An arginine projected from one helix of the target, a TY-Chap central domain-containing protein from Nocardioides, setting a positive charge into a site otherwise rich in phenylalanines and acidic side chains. Its partner was an 83-residue helical minibinder, whose variants were each compared with the baseline, the best design up to that point. All structures and outcomes here were computed, and no affinity was measured.

Target sequence: MVDAYVERLLEEFTGNESVKKDDQGGYPFRFGNSGYTVRVVGTDERPAVRVWSVAVHDVDQTPELLGSLNEINQRLLHARVYWAEKAVVFEDAVAGLALNKGTLESSLTDVAEASNFFGPQLKEKFGGSLTFEDEPAADQPGAAADPTAEPAAGDGLYL

Starting binder sequence: SHEFDFESDDIDEVYEAFRAFSKYIRKALMKKKKASGAEALNYEVTFAAKLRKASKEDQKAFVEAVKNGDTKKVIELIKKILQ

The first design carried p.Ser22His. Predicted outcome: no appreciable change in affinity. Ser22, in the binder's first helix, had only grazed target Glu113, and histidine likewise just brushed Glu113 and Thr109. The binder shifted, its Arg52 gaining a hydrogen bond to the backbone of target Phe117 while its Phe6 left target Phe118. The larger side chain found no firm partner, and the swap was not kept.

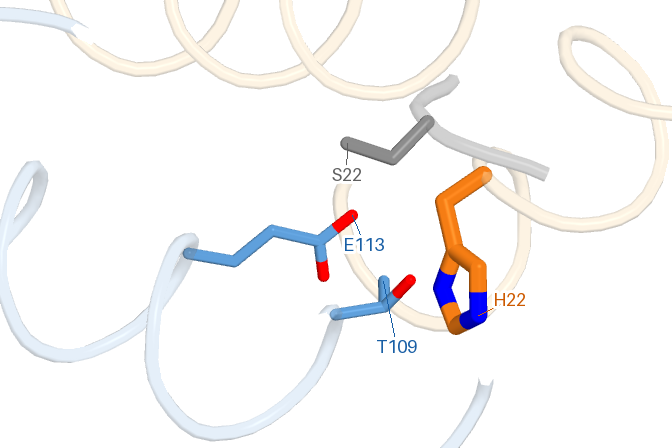
The p.Ser22His swap beside target Thr109 and Glu113, with the old side chain in gray, the new one in orange and target residues in blue. Here and below, any dashes link polar atoms that lie close in one sampled model; the text follows the consensus of the predictions, so the two can differ.

Following p.Ser8Asp, the binder was predicted to bind about as strongly as before. This loop serine had lain at the fringe of target Arg75. Aspartate might have paired with the arginine, but it made no lasting contact with the target, and the baseline stood.

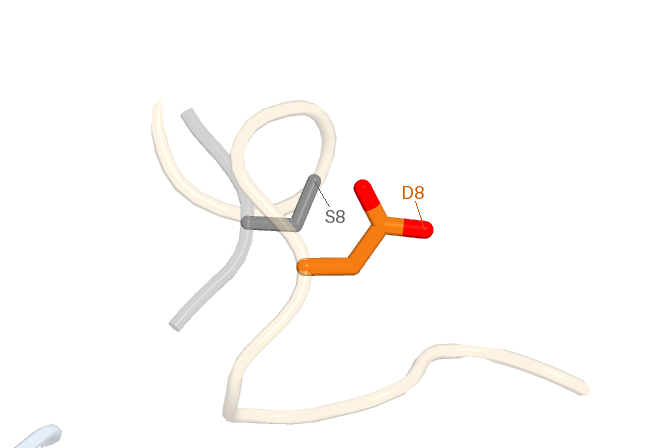
The p.Ser8Asp swap, with no target residue near enough to be drawn.

Introduced into the first helix, p.Ala20Gly was a neutral change for modelled binding. Removing the methyl group ended a glancing contact with target Leu159, which had apparently contributed little. Alanine was retained.

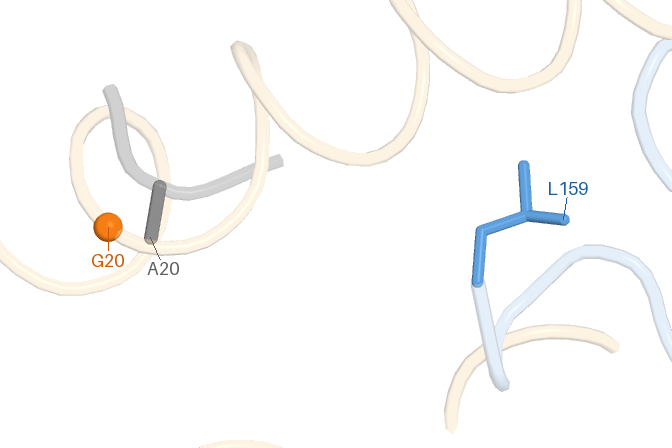
The p.Ala20Gly swap near target Leu159.

Carrying p.Lys27Leu + p.Leu41Phe, the computed complex appeared far less stable than the baseline. Binder Lys27, in the first helix, had no regular target partner, whereas Leu41, in the second, had nestled among target Phe13, Phe31, Thr109 and Ala112. The variant could not be placed reliably on the target and was dropped. A rigid aromatic ring may have overfilled a hollow suited to leucine, although neither swap was tested alone.

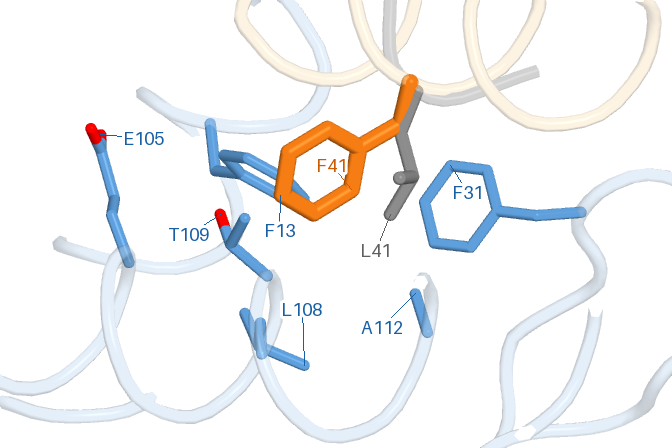
The p.Leu41Phe swap among target Phe13, Phe31, Thr109 and Ala112.

The binder with p.Tyr15Met was expected to bind less avidly than the baseline. From the first helix, Tyr15 had rested against target Ala114, Phe117 and Phe118. With methionine, no dependable binding arrangement emerged. Its slender, flexible chain, though hydrophobic, probably could not cover this aromatic surface as a broad ring did, and tyrosine stayed.

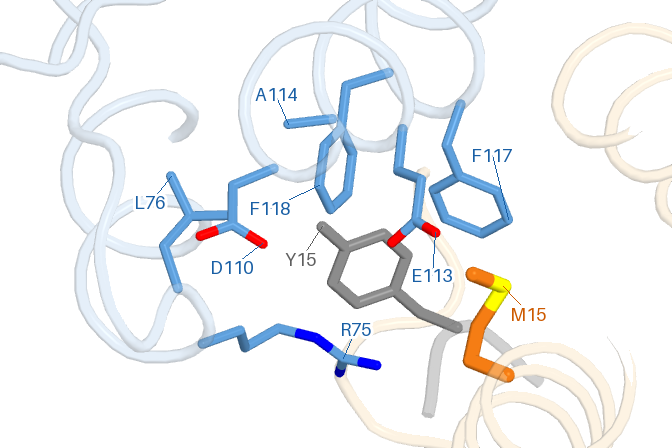
The p.Tyr15Met swap against target Ala114, Phe117 and Phe118.

Binding was next assessed for p.Arg19Lys + p.Arg26Tyr; this variant was predicted to bind far less strongly than the baseline. Both arginines lay in the binder's first helix, where Arg19 had formed salt bridges with target Asp110 and Glu113, and Arg26 a hydrogen bond with target Thr109. The variant's position on the target was uncertain. Lysine kept the charge without arginine's reach and forked hydrogen-bonding group, while tyrosine gave up the charge entirely. Either could have spoiled the match to this acidic patch, and both were discarded.

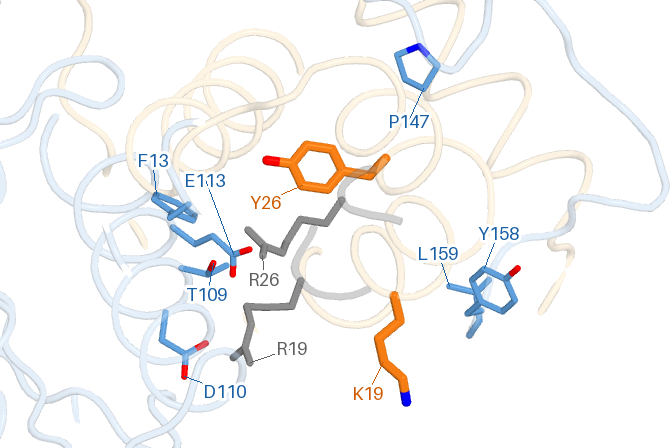
The p.Arg19Lys + p.Arg26Tyr variant laid onto the earlier design's pose, near target Thr109, Asp110 and Glu113.

Another design combined p.Phe6Trp + p.Val45Asn. Predicted outcome: loss of affinity. Binder Phe6, in the N-terminal loop, had lain against target Ser68, Ile72, Phe118 and Leu122, its backbone hydrogen-bonded to Arg75. Binder Val45, in the second helix, had met target Phe31, Ala112 and Asn116. The new complex was too poorly defined for contacts to be assigned. Crowding by tryptophan, a polar amide on a largely nonpolar surface, or both could have been responsible. The baseline was unchanged.

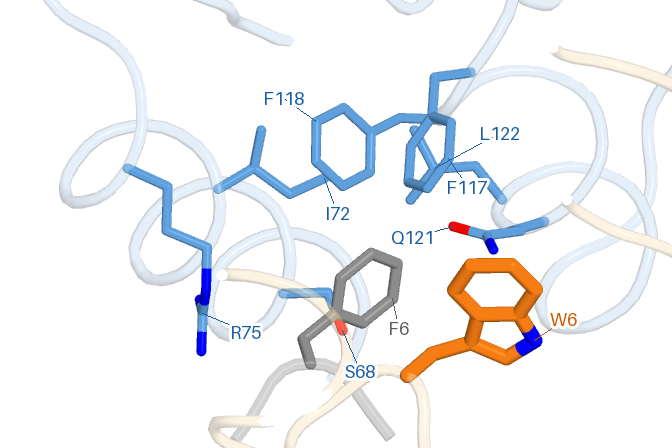
The p.Phe6Trp swap, with the variant laid onto the earlier design's pose, among target Ser68, Ile72, Phe118 and Leu122.

After p.Glu7Lys, the binder held the target about as strongly as before in the model. The loop glutamate had touched target Glu71, bringing like charges together. Lysine preserved the contact and reversed the charge, yet brought no clear benefit, perhaps because water would screen charges on a loop. The swap was not adopted.

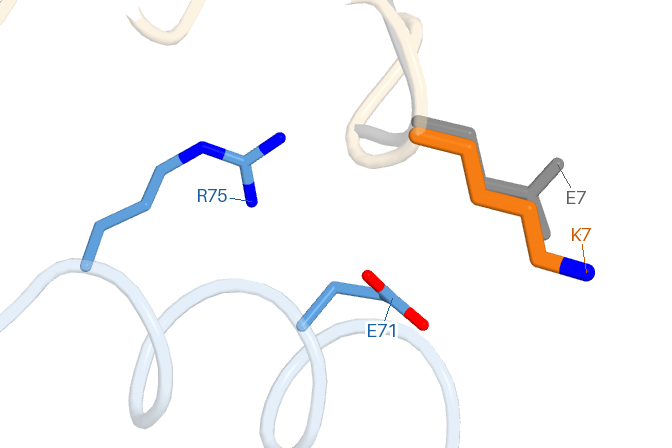
The p.Glu7Lys swap beside target Glu71 and Arg75.

Introduced into the first helix, p.Asp12Tyr was a large improvement for predicted binding. Aspartate had formed a salt bridge with target Arg75. Tyrosine still lay against that arginine, but also reached target Ile72 and Phe118 and hydrogen-bonded to the Ile72 backbone. Binder Asp9 took over the salt bridge, and binder Ile11 gained contact with target Phe118 as binder Phe6 lost it. The ring thus seemed to add hydrophobic packing while the arginine kept an acidic partner. This design became the baseline.

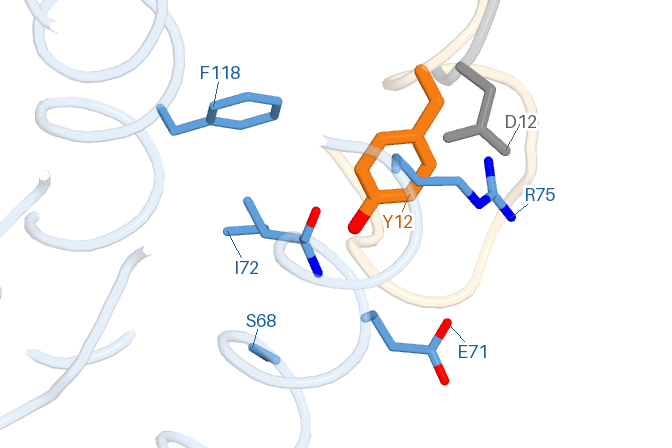
The p.Asp12Tyr swap against target Ile72, Arg75 and Phe118.

With p.Phe21Val added, the modelled complex appeared more stable than the new baseline. Neither residue at this first-helix position consistently touched the target. Elsewhere, binder Arg52 gained a hydrogen bond to the backbone of target Asn116, while binder Val66, Thr71 and Ile75 lost contacts with the target's C-terminal tail. These changes did not clearly explain the gain, which may have come from repacking within the binder. Val21 was carried forward with Tyr12.

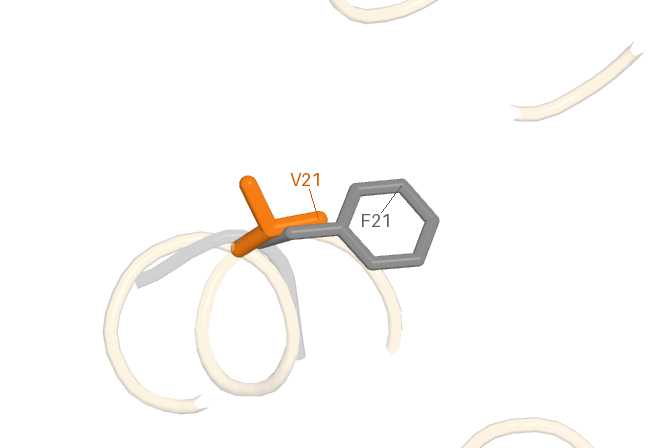
The p.Phe21Val swap, with no target residue close enough to show.

The binder with p.Glu44Met was expected to bind about as avidly as the baseline. Glu44, in its second helix, had sat near the like charge of target Glu113, which methionine merely skimmed. Binder Leu41 gained contact with Glu113, but binder Arg19 lost its salt bridge there, and binder Arg52 its bond to target Asn116. Those losses may have offset any relief of repulsion, and the swap was set aside.

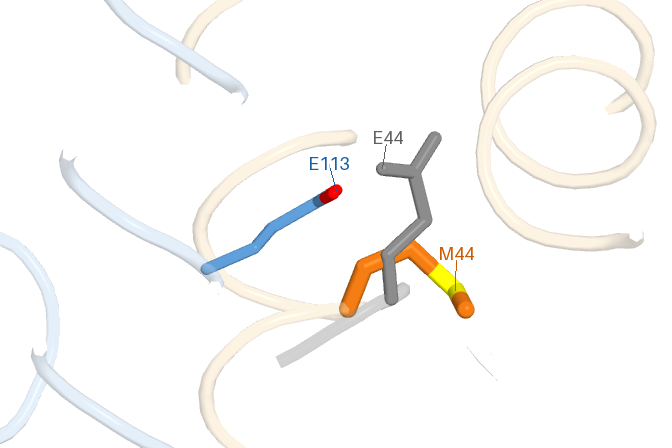
The p.Glu44Met swap beside target Glu113.

When p.Val45Trp + p.Lys50Met was assessed, the variant's computed binding was weaker than the baseline's. Both swaps lay in the second helix, and position 50 engaged the target with neither side chain. Tryptophan kept valine's contacts with target Phe31 and Asn116, extended to Gly32 and Asn33, and hydrogen-bonded to Ser34. Further contacts appeared elsewhere, so lost packing did not account for the result. Accommodating the bulky ring may have had a cost, or Met50 may have affected the binder itself. Neither swap was kept.

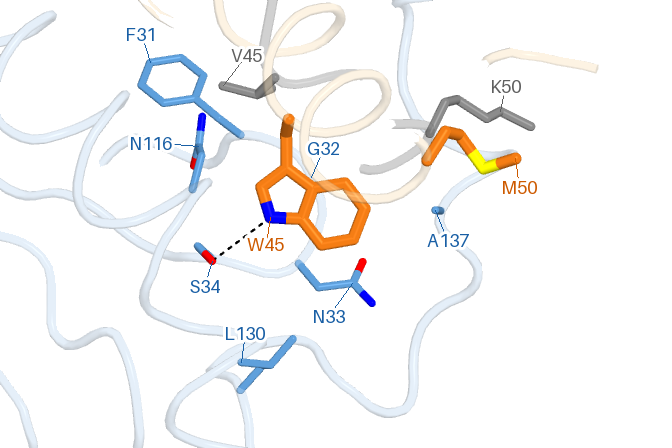
The p.Val45Trp + p.Lys50Met swaps with target Phe31, Gly32, Asn33, Ser34 and Asn116.

The next design carried p.Tyr12Ile. Predicted outcome: loss of affinity. In the baseline, binder Tyr12 touched target Glu71, Ile72, Arg75 and Phe118; isoleucine retained only Glu71 and Arg75. Binder Phe4, Phe6 and Ile11 also lost packing, although binder Glu16 gained a salt bridge to target Arg75. Since both aspartate and isoleucine fell short of Ile72 and Phe118, tyrosine's advantage probably lay in its reach and flat shape more than in hydrophobicity alone. Tyr12 remained.

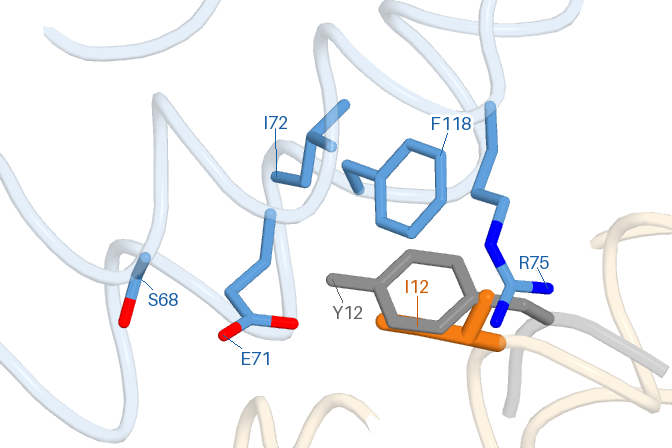
The p.Tyr12Ile swap near target Glu71, Ile72, Arg75 and Phe118.

Following p.Glu44Ala + p.Arg52Ser, the binder was predicted to bind more strongly. In the second helix, alanine removed the negative charge near target Glu113 and made no sustained contact of its own. Binder Arg52 had leaned on target Pro120 and Gln121 and bonded to the Asn116 backbone. Serine instead sat against target Phe117, hydrogen-bonded to that residue's backbone, and used its own backbone to bond with Gln121. Binder Phe4 also gained interactions with both residues, while binder Ile11 and Tyr12 lost some packing. The neutral result with Met44 suggested that charge removal alone was insufficient, but alanine was never tested separately, so the credit belonged to the pair. Both entered the baseline.

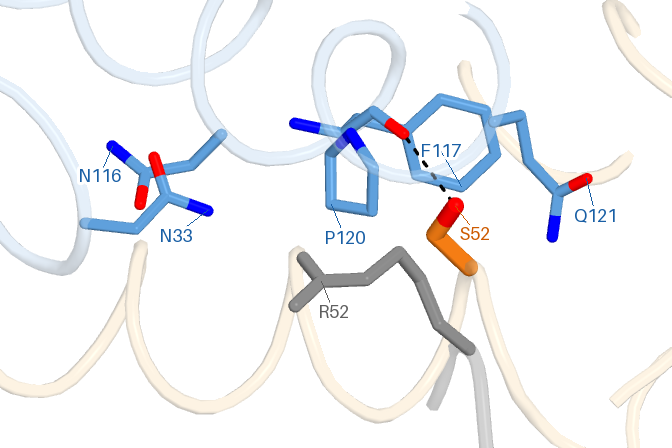
The p.Arg52Ser swap beside target Asn116, Phe117, Pro120 and Gln121.

Introduced into this binder, p.Ala28Glu was a neutral change for computed binding. The first-helix alanine had been in marginal contact with target Pro147, and glutamate found no stable partner. Binder Phe4 traded interactions with target Phe117 and Gln121 for others with Glu124 and Lys125, without evident net benefit. The baseline stood.

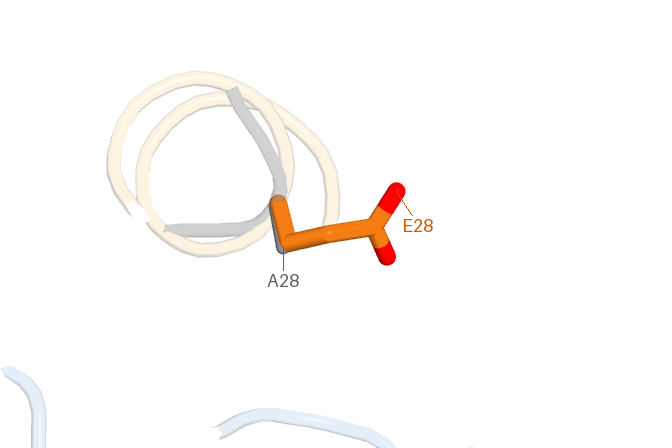
The p.Ala28Glu swap, with the old binder laid onto the new pose and no target residue near enough to be drawn.

The best design overall carried p.Asp12Tyr + p.Phe21Val + p.Glu44Ala + p.Arg52Ser. It ranked far above the start in predicted binding, and its interface was modelled with confidence.

Final binder sequence: SHEFDFESDDIYEVYEAFRAVSKYIRKALMKKKKASGAEALNYAVTFAAKLSKASKEDQKAFVEAVKNGDTKKVIELIKKILQ

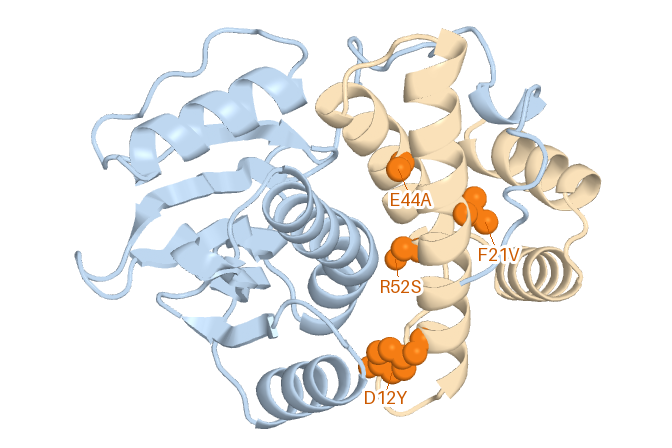
The whole final complex, with the target in pale blue, the binder in pale orange and the side chains that differ from the start as orange spheres.

The predictions favored a binder that covered the target's hydrophobic surface around Ile72, Phe117 and Phe118 with aromatic rings: tyrosines at binder positions 12 and 15, flanked by Phe6, with Asp9 pairing with target Arg75. At the acidic patch of target Asp110 and Glu113, they favored keeping binder Arg19 and Arg26, and around target Phe31, the modest aliphatic side chains of binder Leu41 and Val45. Small residues at binder positions 44 and 52 were preferred together, as was valine at 21, away from the interface. Among these preferences, only those at 12, 15 and 21 rested on single swaps. Changes at binder positions 7, 8, 20, 22 and 28 offered no predicted gain. The changes to avoid were replacing either key tyrosine with a nonaromatic side chain and, on the weaker evidence of paired swaps, giving up the arginines at 19 and 26, adding bulk at 6, 41 or 45, or making 45 polar.